Researcher: The target is a helix-turn-helix protein from Bacillaceae.

Target sequence: MKDVNVILINLDFLKAYLKDKDISQSQFADKVGVTQTTVNRIMNGKRNPGGKFIAGVLRSFNDLSFDEVFYYDKALSTE

Starting nanobody: QVQLVESGGGLVQPGRSLRLSCAASGYTLSSYNMAWYRQAPGKQRELVASISRRGRTIYADSVKGRFTISRDNGKNTVYLQMNSLKPEDTAVYYCNVNPHSYWGQGTQVTVSS

Structure prediction before any mutation:
């Protein structure tokens, strides 16, 4: 069995964080630098985050760290 | 093999407090992001609180101001302090290491007069 590095999102955390900060999906998309459609697909589990999304989140929300928002598939990771 | 053990649940009257504990064998919990979830009969499992490796806490709106998640490094344990309990808090409570990777067995909390 060959491992594949897949970056996934802790959607429960991210949704709670945005609600706690009173940030809409539209505002979130603007801050991250992606379209609202991209945010919608990611938030509904229809798309994994790409590099632009990941970088945008971490740059725009400097109080967040990678491991709070994202995680690797640890069962299949070869880090 | 990693095993998560929840404890501290029980039957309590509204307005009372409980403290739930999540202990792990085989893992140092302070190295992981931890969360408490709950599931009431007929409902989906929902996030209650989370605590990151760095200590950031996040709470569901329904529990803000009443529940506190915390970590005790010396005891390798994560806690959920539940104050001002309401009947709506009745559920099985689960702790979790990384979303959807490891789940504890759950501990029942019943708030009823």

Nothing here is measured in a lab; both structures and outcomes are computed predictions.

The first variant is N33H. In the binder's CDR1, Asn33 hydrogen-bonds to the side chain and backbone of target Asp67. What is the net effect on binding?

Modeller: A predicted net loss, so the starting design remains the running best. The variant has no reliable pose, but histidine's larger ring probably cannot reproduce the amide's hydrogen-bond geometry.

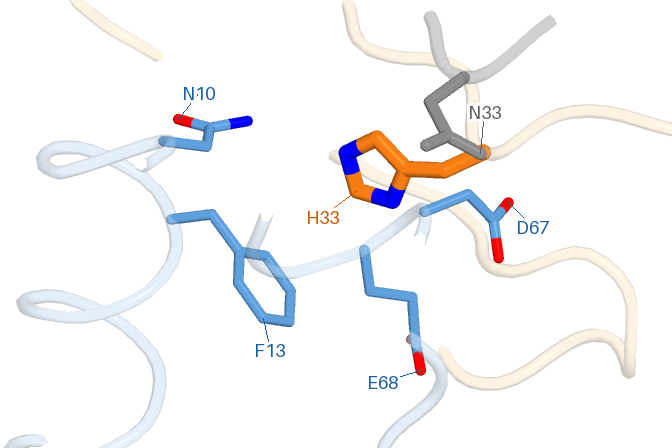
N33H is shown near target Asp67 and Glu68, with the old side chain gray, the new one orange and target residues blue. Here and below, any dashes link polar atoms that lie close in one sampled model; the description keeps to bonds found in a majority of the models.

Researcher: In Y32D+R56H, binder Tyr32 has no steady contact. Arg56, in CDR2, lies against target Phe13 and Leu64, forms salt bridges with Asp63 and Glu68, and hydrogen-bonds to the Asp63 backbone. Tighter, looser or the same?

Modeller: Looser, by prediction, with the new contacts uncertain. Histidine may fit Arg56's site poorly, and aspartate adds negative charge near an acidic surface. Either could be responsible.

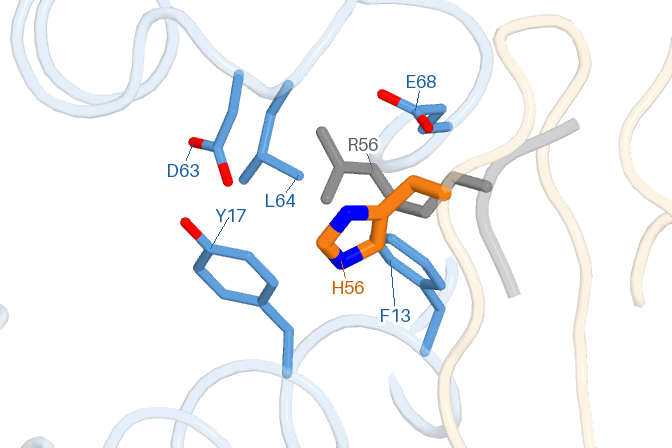
R56H is shown with target Phe13, Asp63, Leu64 and Glu68.

Researcher: R56Y alone replaces that arginine between target Phe13 and the two acids. Does it outperform the running best?

Modeller: No, it is predicted to underperform, and its placement is unclear. A rigid aromatic ring apparently fails to make up for the arginine's contacts.

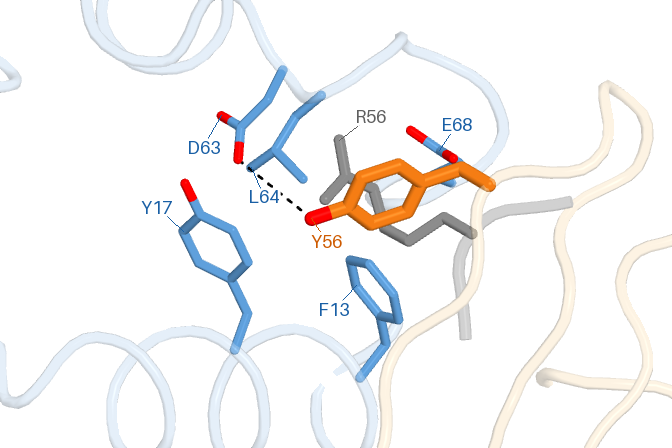
R56Y is shown among target Phe13, Tyr17, Asp63 and Glu68.

Researcher: R53N+R54Y changes two CDR2 arginines. Arg53 forms a salt bridge with target Asp67, while Arg54 only grazes target Ser65. Does the variant hold on as well as before?

Modeller: No, it is expected to hold on less well. No dependable pose emerges. Losing two positive charges beside an acidic patch may hurt, as may tyrosine's bulk.

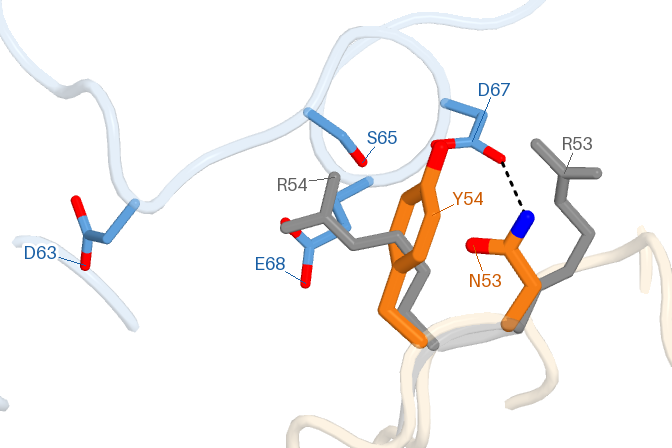
R53N+R54Y is shown beside target Ser65, Asp67 and Glu68.

Researcher: Binder Ser52 sits against target Glu68 and hydrogen-bonds to it. What is the net effect of S52R?

Modeller: A large predicted loss, with no trustworthy contacts to inspect. Arginine complements glutamate in charge, but it probably cannot fit where the small serine hydroxyl sits.

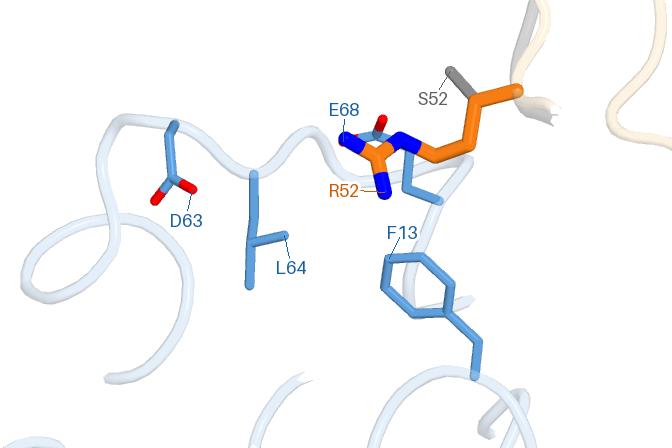
S52R is overlaid on the earlier design's pose, near target Phe13 and Glu68.

Researcher: Y32N+R56S replaces binder Tyr32, which lacks a steady partner, and Arg56, which spans target Phe13, Asp63, Leu64 and Glu68. What is the verdict?

Modeller: Much looser in the prediction, and without a settled pose. Serine likely leaves Arg56's space unfilled, though the mutation at 32 may contribute.

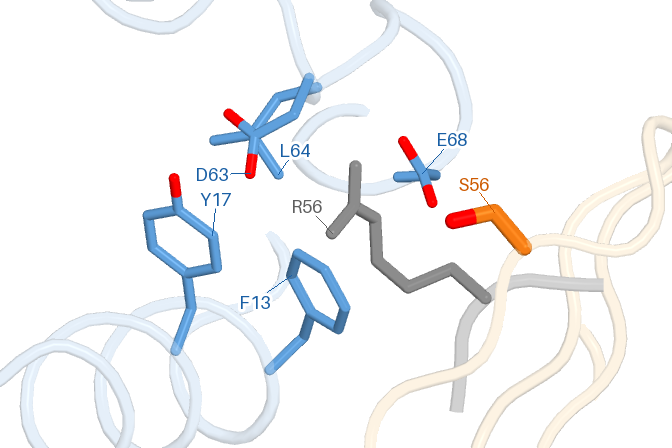
R56S is shown with target Phe13, Asp63, Leu64 and Glu68.

Researcher: R53K+I58Y alters the binder's salt bridge to target Asp67 and replaces CDR2's Ile58, which rests on target Phe13, Ala16 and Tyr17. Is it fair to say this beats the running best?

Modeller: No, its predicted binding is weaker, and its contacts are unresolved. Lysine keeps the charge, so I suspect tyrosine crowds the target helix, but neither mutation is isolated.

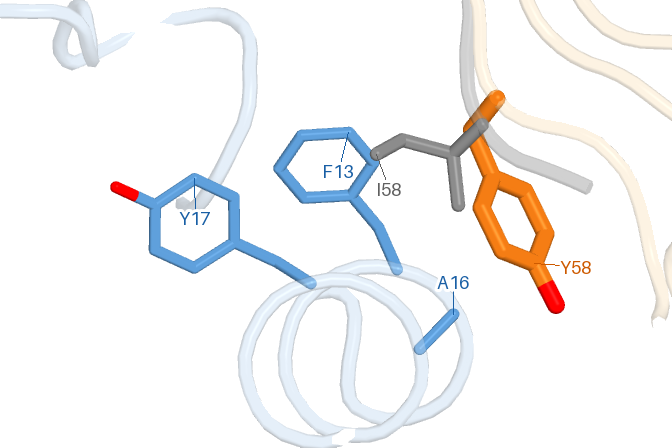
I58Y is shown against target Phe13, Ala16 and Tyr17.

Researcher: In L29I+R53I+S101D, binder Leu29 in CDR1 and Ser101 in CDR3 have no steady contacts, while Arg53 pairs with target Asp67. Does it hold on as well?

Modeller: Yes, and it is predicted to hold better, so all three mutations enter the running best. Binder Ile53 now packs against target Asp67, while Ile29 and Asp101 make no lasting contact. Binder Asn33 loses its bond to the Asp67 side chain, but Val2, Tyr27 and Tyr32 gather around target Leu76. Burying that leucine may outweigh the lost polar contacts, although no single mutation can take the credit.

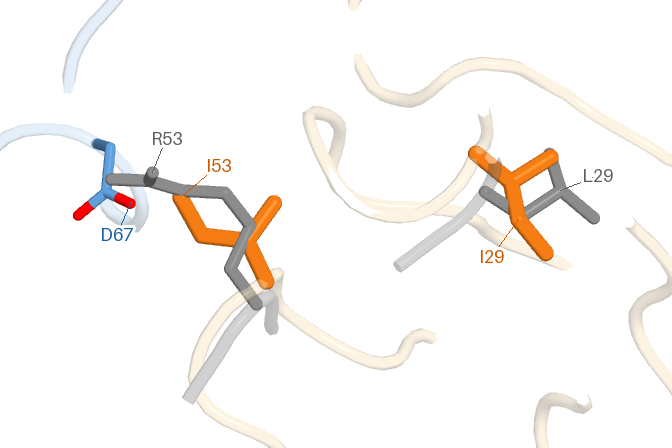
R53I and L29I are shown with target Asp67.

Researcher: Binder Tyr32 now touches target Leu76 and hydrogen-bonds to the Ser77 backbone, while Arg56 still meets target Phe13, Asp63 and Glu68. What is the net effect of Y32F+R56P?

Modeller: A large computed loss, leaving no clear pose. Phenylalanine lacks the hydrogen-bonding hydroxyl, and proline may distort CDR2 as well as removing the arginine's contacts.

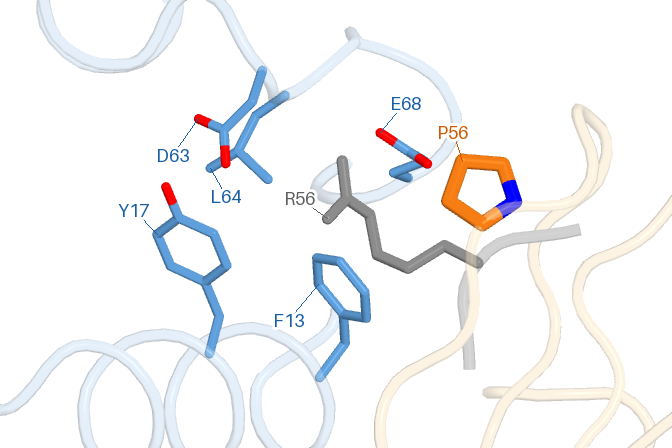
R56P is shown near target Phe13, Asp63 and Glu68.

Researcher: In the running best, Arg54 touches and hydrogen-bonds to target Ser65 and forms a salt bridge with Asp67. Is R54P tighter, looser or the same?

Modeller: About the same, as modelled, and it is not carried forward. Binder Pro54 makes no steady contact, which suggests the arginine's interactions add little here. Surface salt bridges often gain little over contact with water.

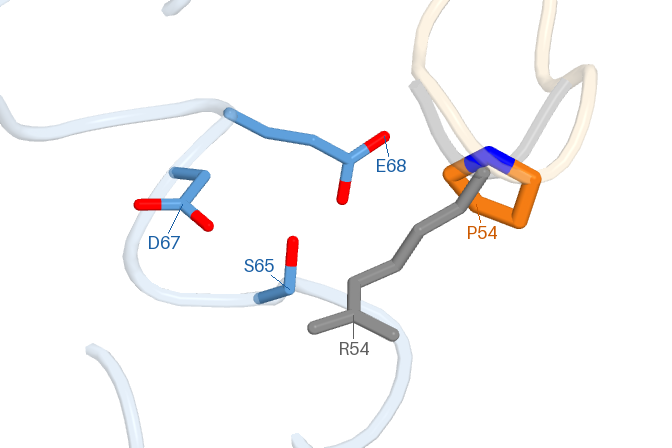
R54P is shown beside target Ser65, Asp67 and Glu68.

Researcher: R56I+N98Q replaces binder Arg56, with its contacts to target Phe13, Asp63 and Glu68, and CDR3's Asn98, which hydrogen-bonds to target Asn10. Does it outperform the running best?

Modeller: Yes, it is predicted to, and both mutations are kept. Binder Ile56 rests against target Asp63, and Gln98 against target Asn10. Binder Asn33 shifts its hydrogen bond from the backbone of target Asp67 to that of Glu68, and binder Ser52 gains contact with target Phe13. The salt bridges at 56 thus appear dispensable in this setting. A compact branched residue may let the loops settle differently, though Gln98 could also explain the gain.

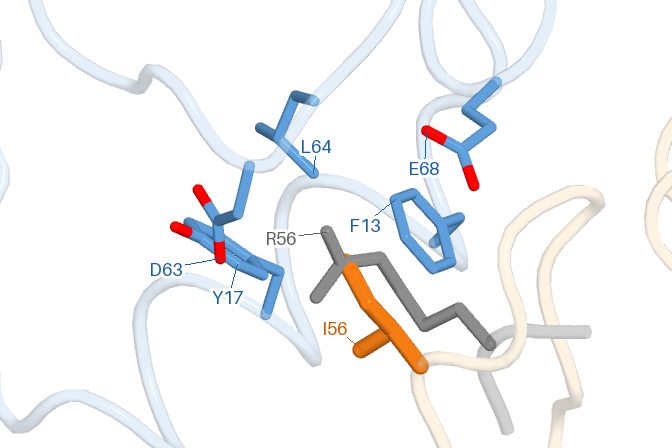
R56I is shown among target Phe13, Asp63, Leu64 and Glu68.

Researcher: Binder Arg54 now lies against target Ser65 and Glu68, bonding to the latter through its own backbone. Binder Ile58 still meets target Phe13, Ala16 and Tyr17. Does R54Y+I58W hold on as well?

Modeller: No, it is expected to hold far less well, and it cannot be placed reliably. Tryptophan may be too big for the helix face, echoing I58Y, but tyrosine at 54 has also appeared in a weaker variant.

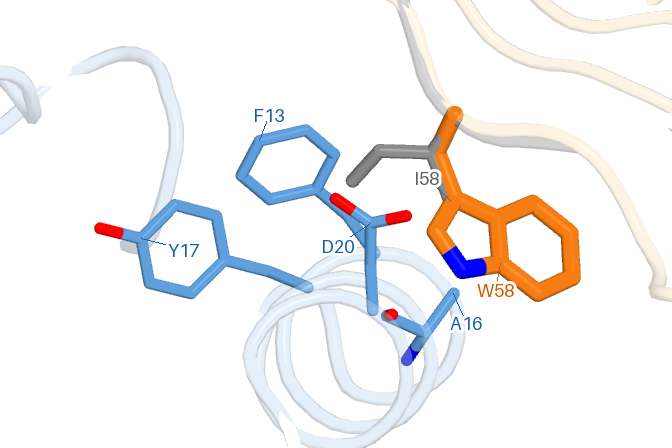
I58W is overlaid on the earlier design's pose, with target Phe13, Ala16, Tyr17 and Asp20.

Researcher: Q98W+P99Y+H100M rewrites part of CDR3. Gln98 touches target Asn10, Pro99 touches Asn10 and Tyr71, and His100 touches Tyr71 and Leu76. What is the net effect?

Modeller: A large predicted loss, with the new contacts unknown. Two big aromatics may overfill the site, and removing proline may loosen the loop's shape. The three effects cannot be separated.

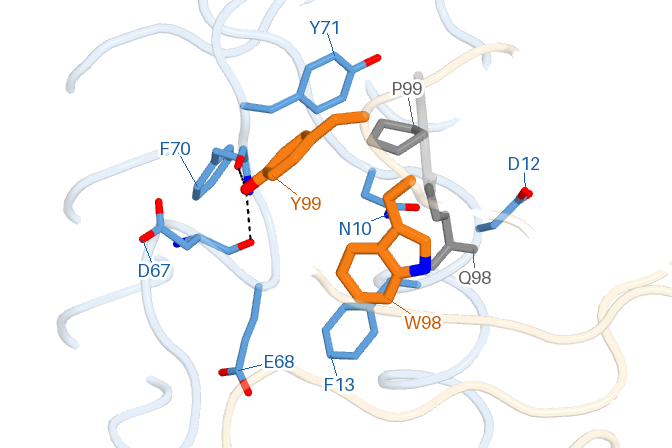
Q98W and P99Y are shown near target Asn10, Asp12 and Tyr71.

Researcher: In S30R+R54E+I56S, binder Ser30 has no steady partner, Arg54 meets target Ser65 and Glu68, and Ile56 meets target Asp63. Your verdict?

Modeller: Much looser, by prediction, with no convincing pose. Glutamate at 54 may be repelled by target Glu68, while serine at 56 probably gives up isoleucine's packing.

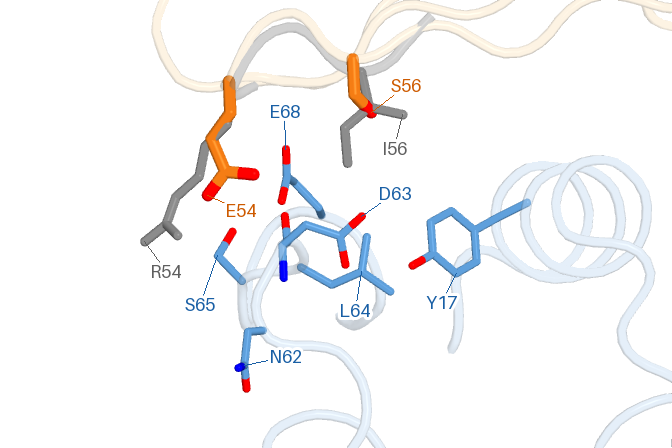
R54E and I56S are overlaid on the earlier design's pose, near target Asp63, Ser65 and Glu68.

Researcher: Y32R+R54D+Y102P replaces two binder tyrosines that touch target Leu76, one also bonding to Ser77, plus the arginine beside target Ser65 and Glu68. Does it beat the running best?

Modeller: No, its predicted binding falls far short, and its geometry is uncertain. It plausibly strips the aromatic cover from target Leu76 and puts an acid beside Glu68. Proline could also strain the end of CDR3.

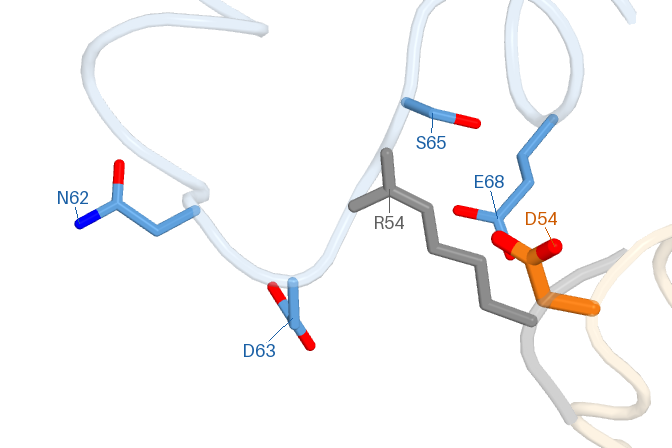
R54D is shown with target Asp63, Ser65 and Glu68.

Researcher: I58L changes the binder residue lying on target Phe13, Ala16 and Tyr17. Does it hold on as well as before?

Modeller: Yes, and better still in the prediction, so it joins the running best. Leu58 keeps all three contacts and also reaches target Asp20. Leucine is the same size as isoleucine but branches farther from the backbone, which likely suits this helix face.

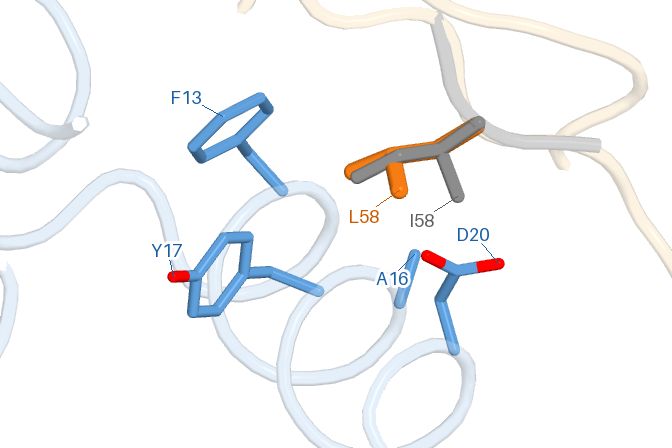
I58L is shown against target Phe13, Ala16, Tyr17 and Asp20.

Researcher: Binder Ser52 contacts target Phe13 and Glu68, Arg54 also contacts Glu68, and Ile56 rests on target Asp63. What is the net effect of S52R+R54H+I56K?

Modeller: A large computed loss. There is no reliable pose, but S52R was very damaging alone, so crowding at 52 is a likely contributor.

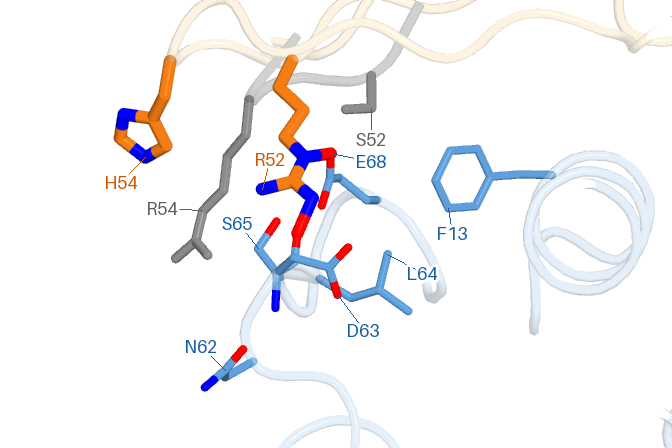
S52R and R54H are shown near target Phe13, Ser65 and Glu68.

Researcher: In I53V+I56R+H100S, binder Ile53 touches target Asp67 and Glu68, with a backbone hydrogen bond to Glu68. Ile56 touches target Asp63, and His100 touches target Tyr71 and Leu76. Tighter, looser or the same?

Modeller: Much looser, as modelled. Binder Arg56 regains its salt bridges to target Asp63 and Glu68 and lies against Phe13 and Tyr17. However, Val53 touches only target Asp67, Ser100 has no steady contact, and binder Val2, Tyr27 and Tyr32 all lose target Leu76. The restored salt bridges apparently cannot compensate for that lost packing.

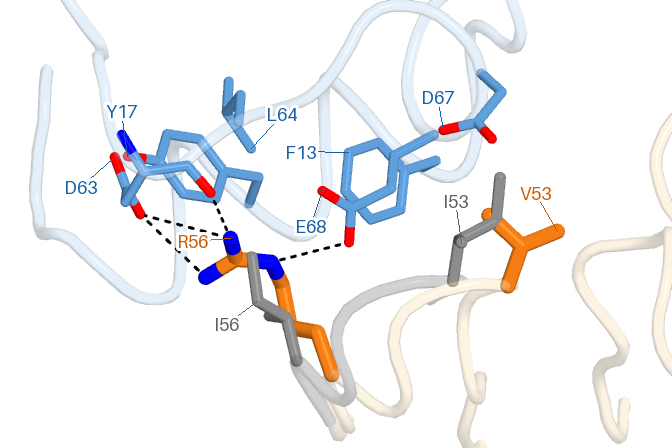
I56R and I53V are shown with target Phe13, Asp63, Asp67 and Glu68.

Researcher: Which design is best overall?

Modeller: The one carrying L29I+R53I+R56I+I58L+N98Q+S101D. It is predicted to bind far better than the start, with a confidently modelled interface.

Final sequence: QVQLVESGGGLVQPGRSLRLSCAASGYTISSYNMAWYRQAPGKQRELVASISIRGITLYADSVKGRFTISRDNGKNTVYLQMNSLKPEDTAVYYCNVQPHDYWGQGTQVTVSS

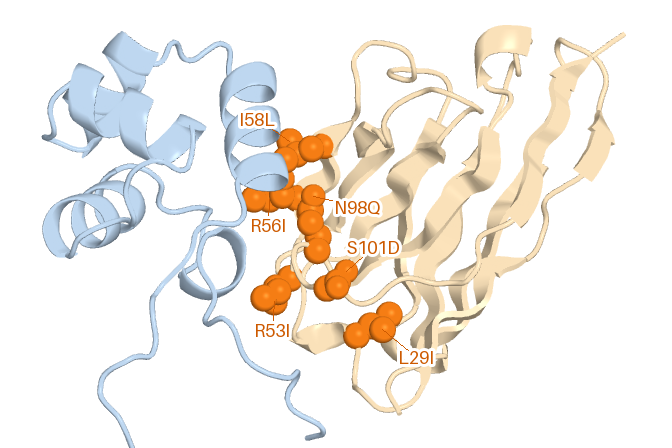
The final complex is shown with the target pale blue, the binder pale orange and the mutated side chains as orange spheres.

Researcher: What does this target want from a binder?

Modeller: The predictions favor close fit over added positive charge. At the acidic patch of target Asp63, Asp67 and Glu68, they favor small hydrogen-bonding residues at binder 33 and 52, and backbone bonds from 53 and 54. Isoleucines suit binder 53 and 56, though each arrives alongside other mutations. The target helix bearing Phe13, Ala16 and Tyr17 favors leucine at binder 58, the only gain traced to a single mutation.

They also favor enclosing target Leu76 with binder Val2, Tyr27, Tyr32, Val97, His100 and Tyr102, and keeping binder Gln98 and Pro99 at the target's Asn10 and Tyr71 patch. Framework Tyr37 and Leu47 meet target Asp12, and framework Asp61 pairs with target Lys19, though no variant tests these.

The clearest things to avoid in the binder are arginine at 52, histidine at 33 and tyrosine at 56. Combined mutations also argue, less directly, against aromatics at 58, acids or tyrosine at 54, serine or proline at 56, bulky rings at 98 and 99, and anything that uncovers target Leu76.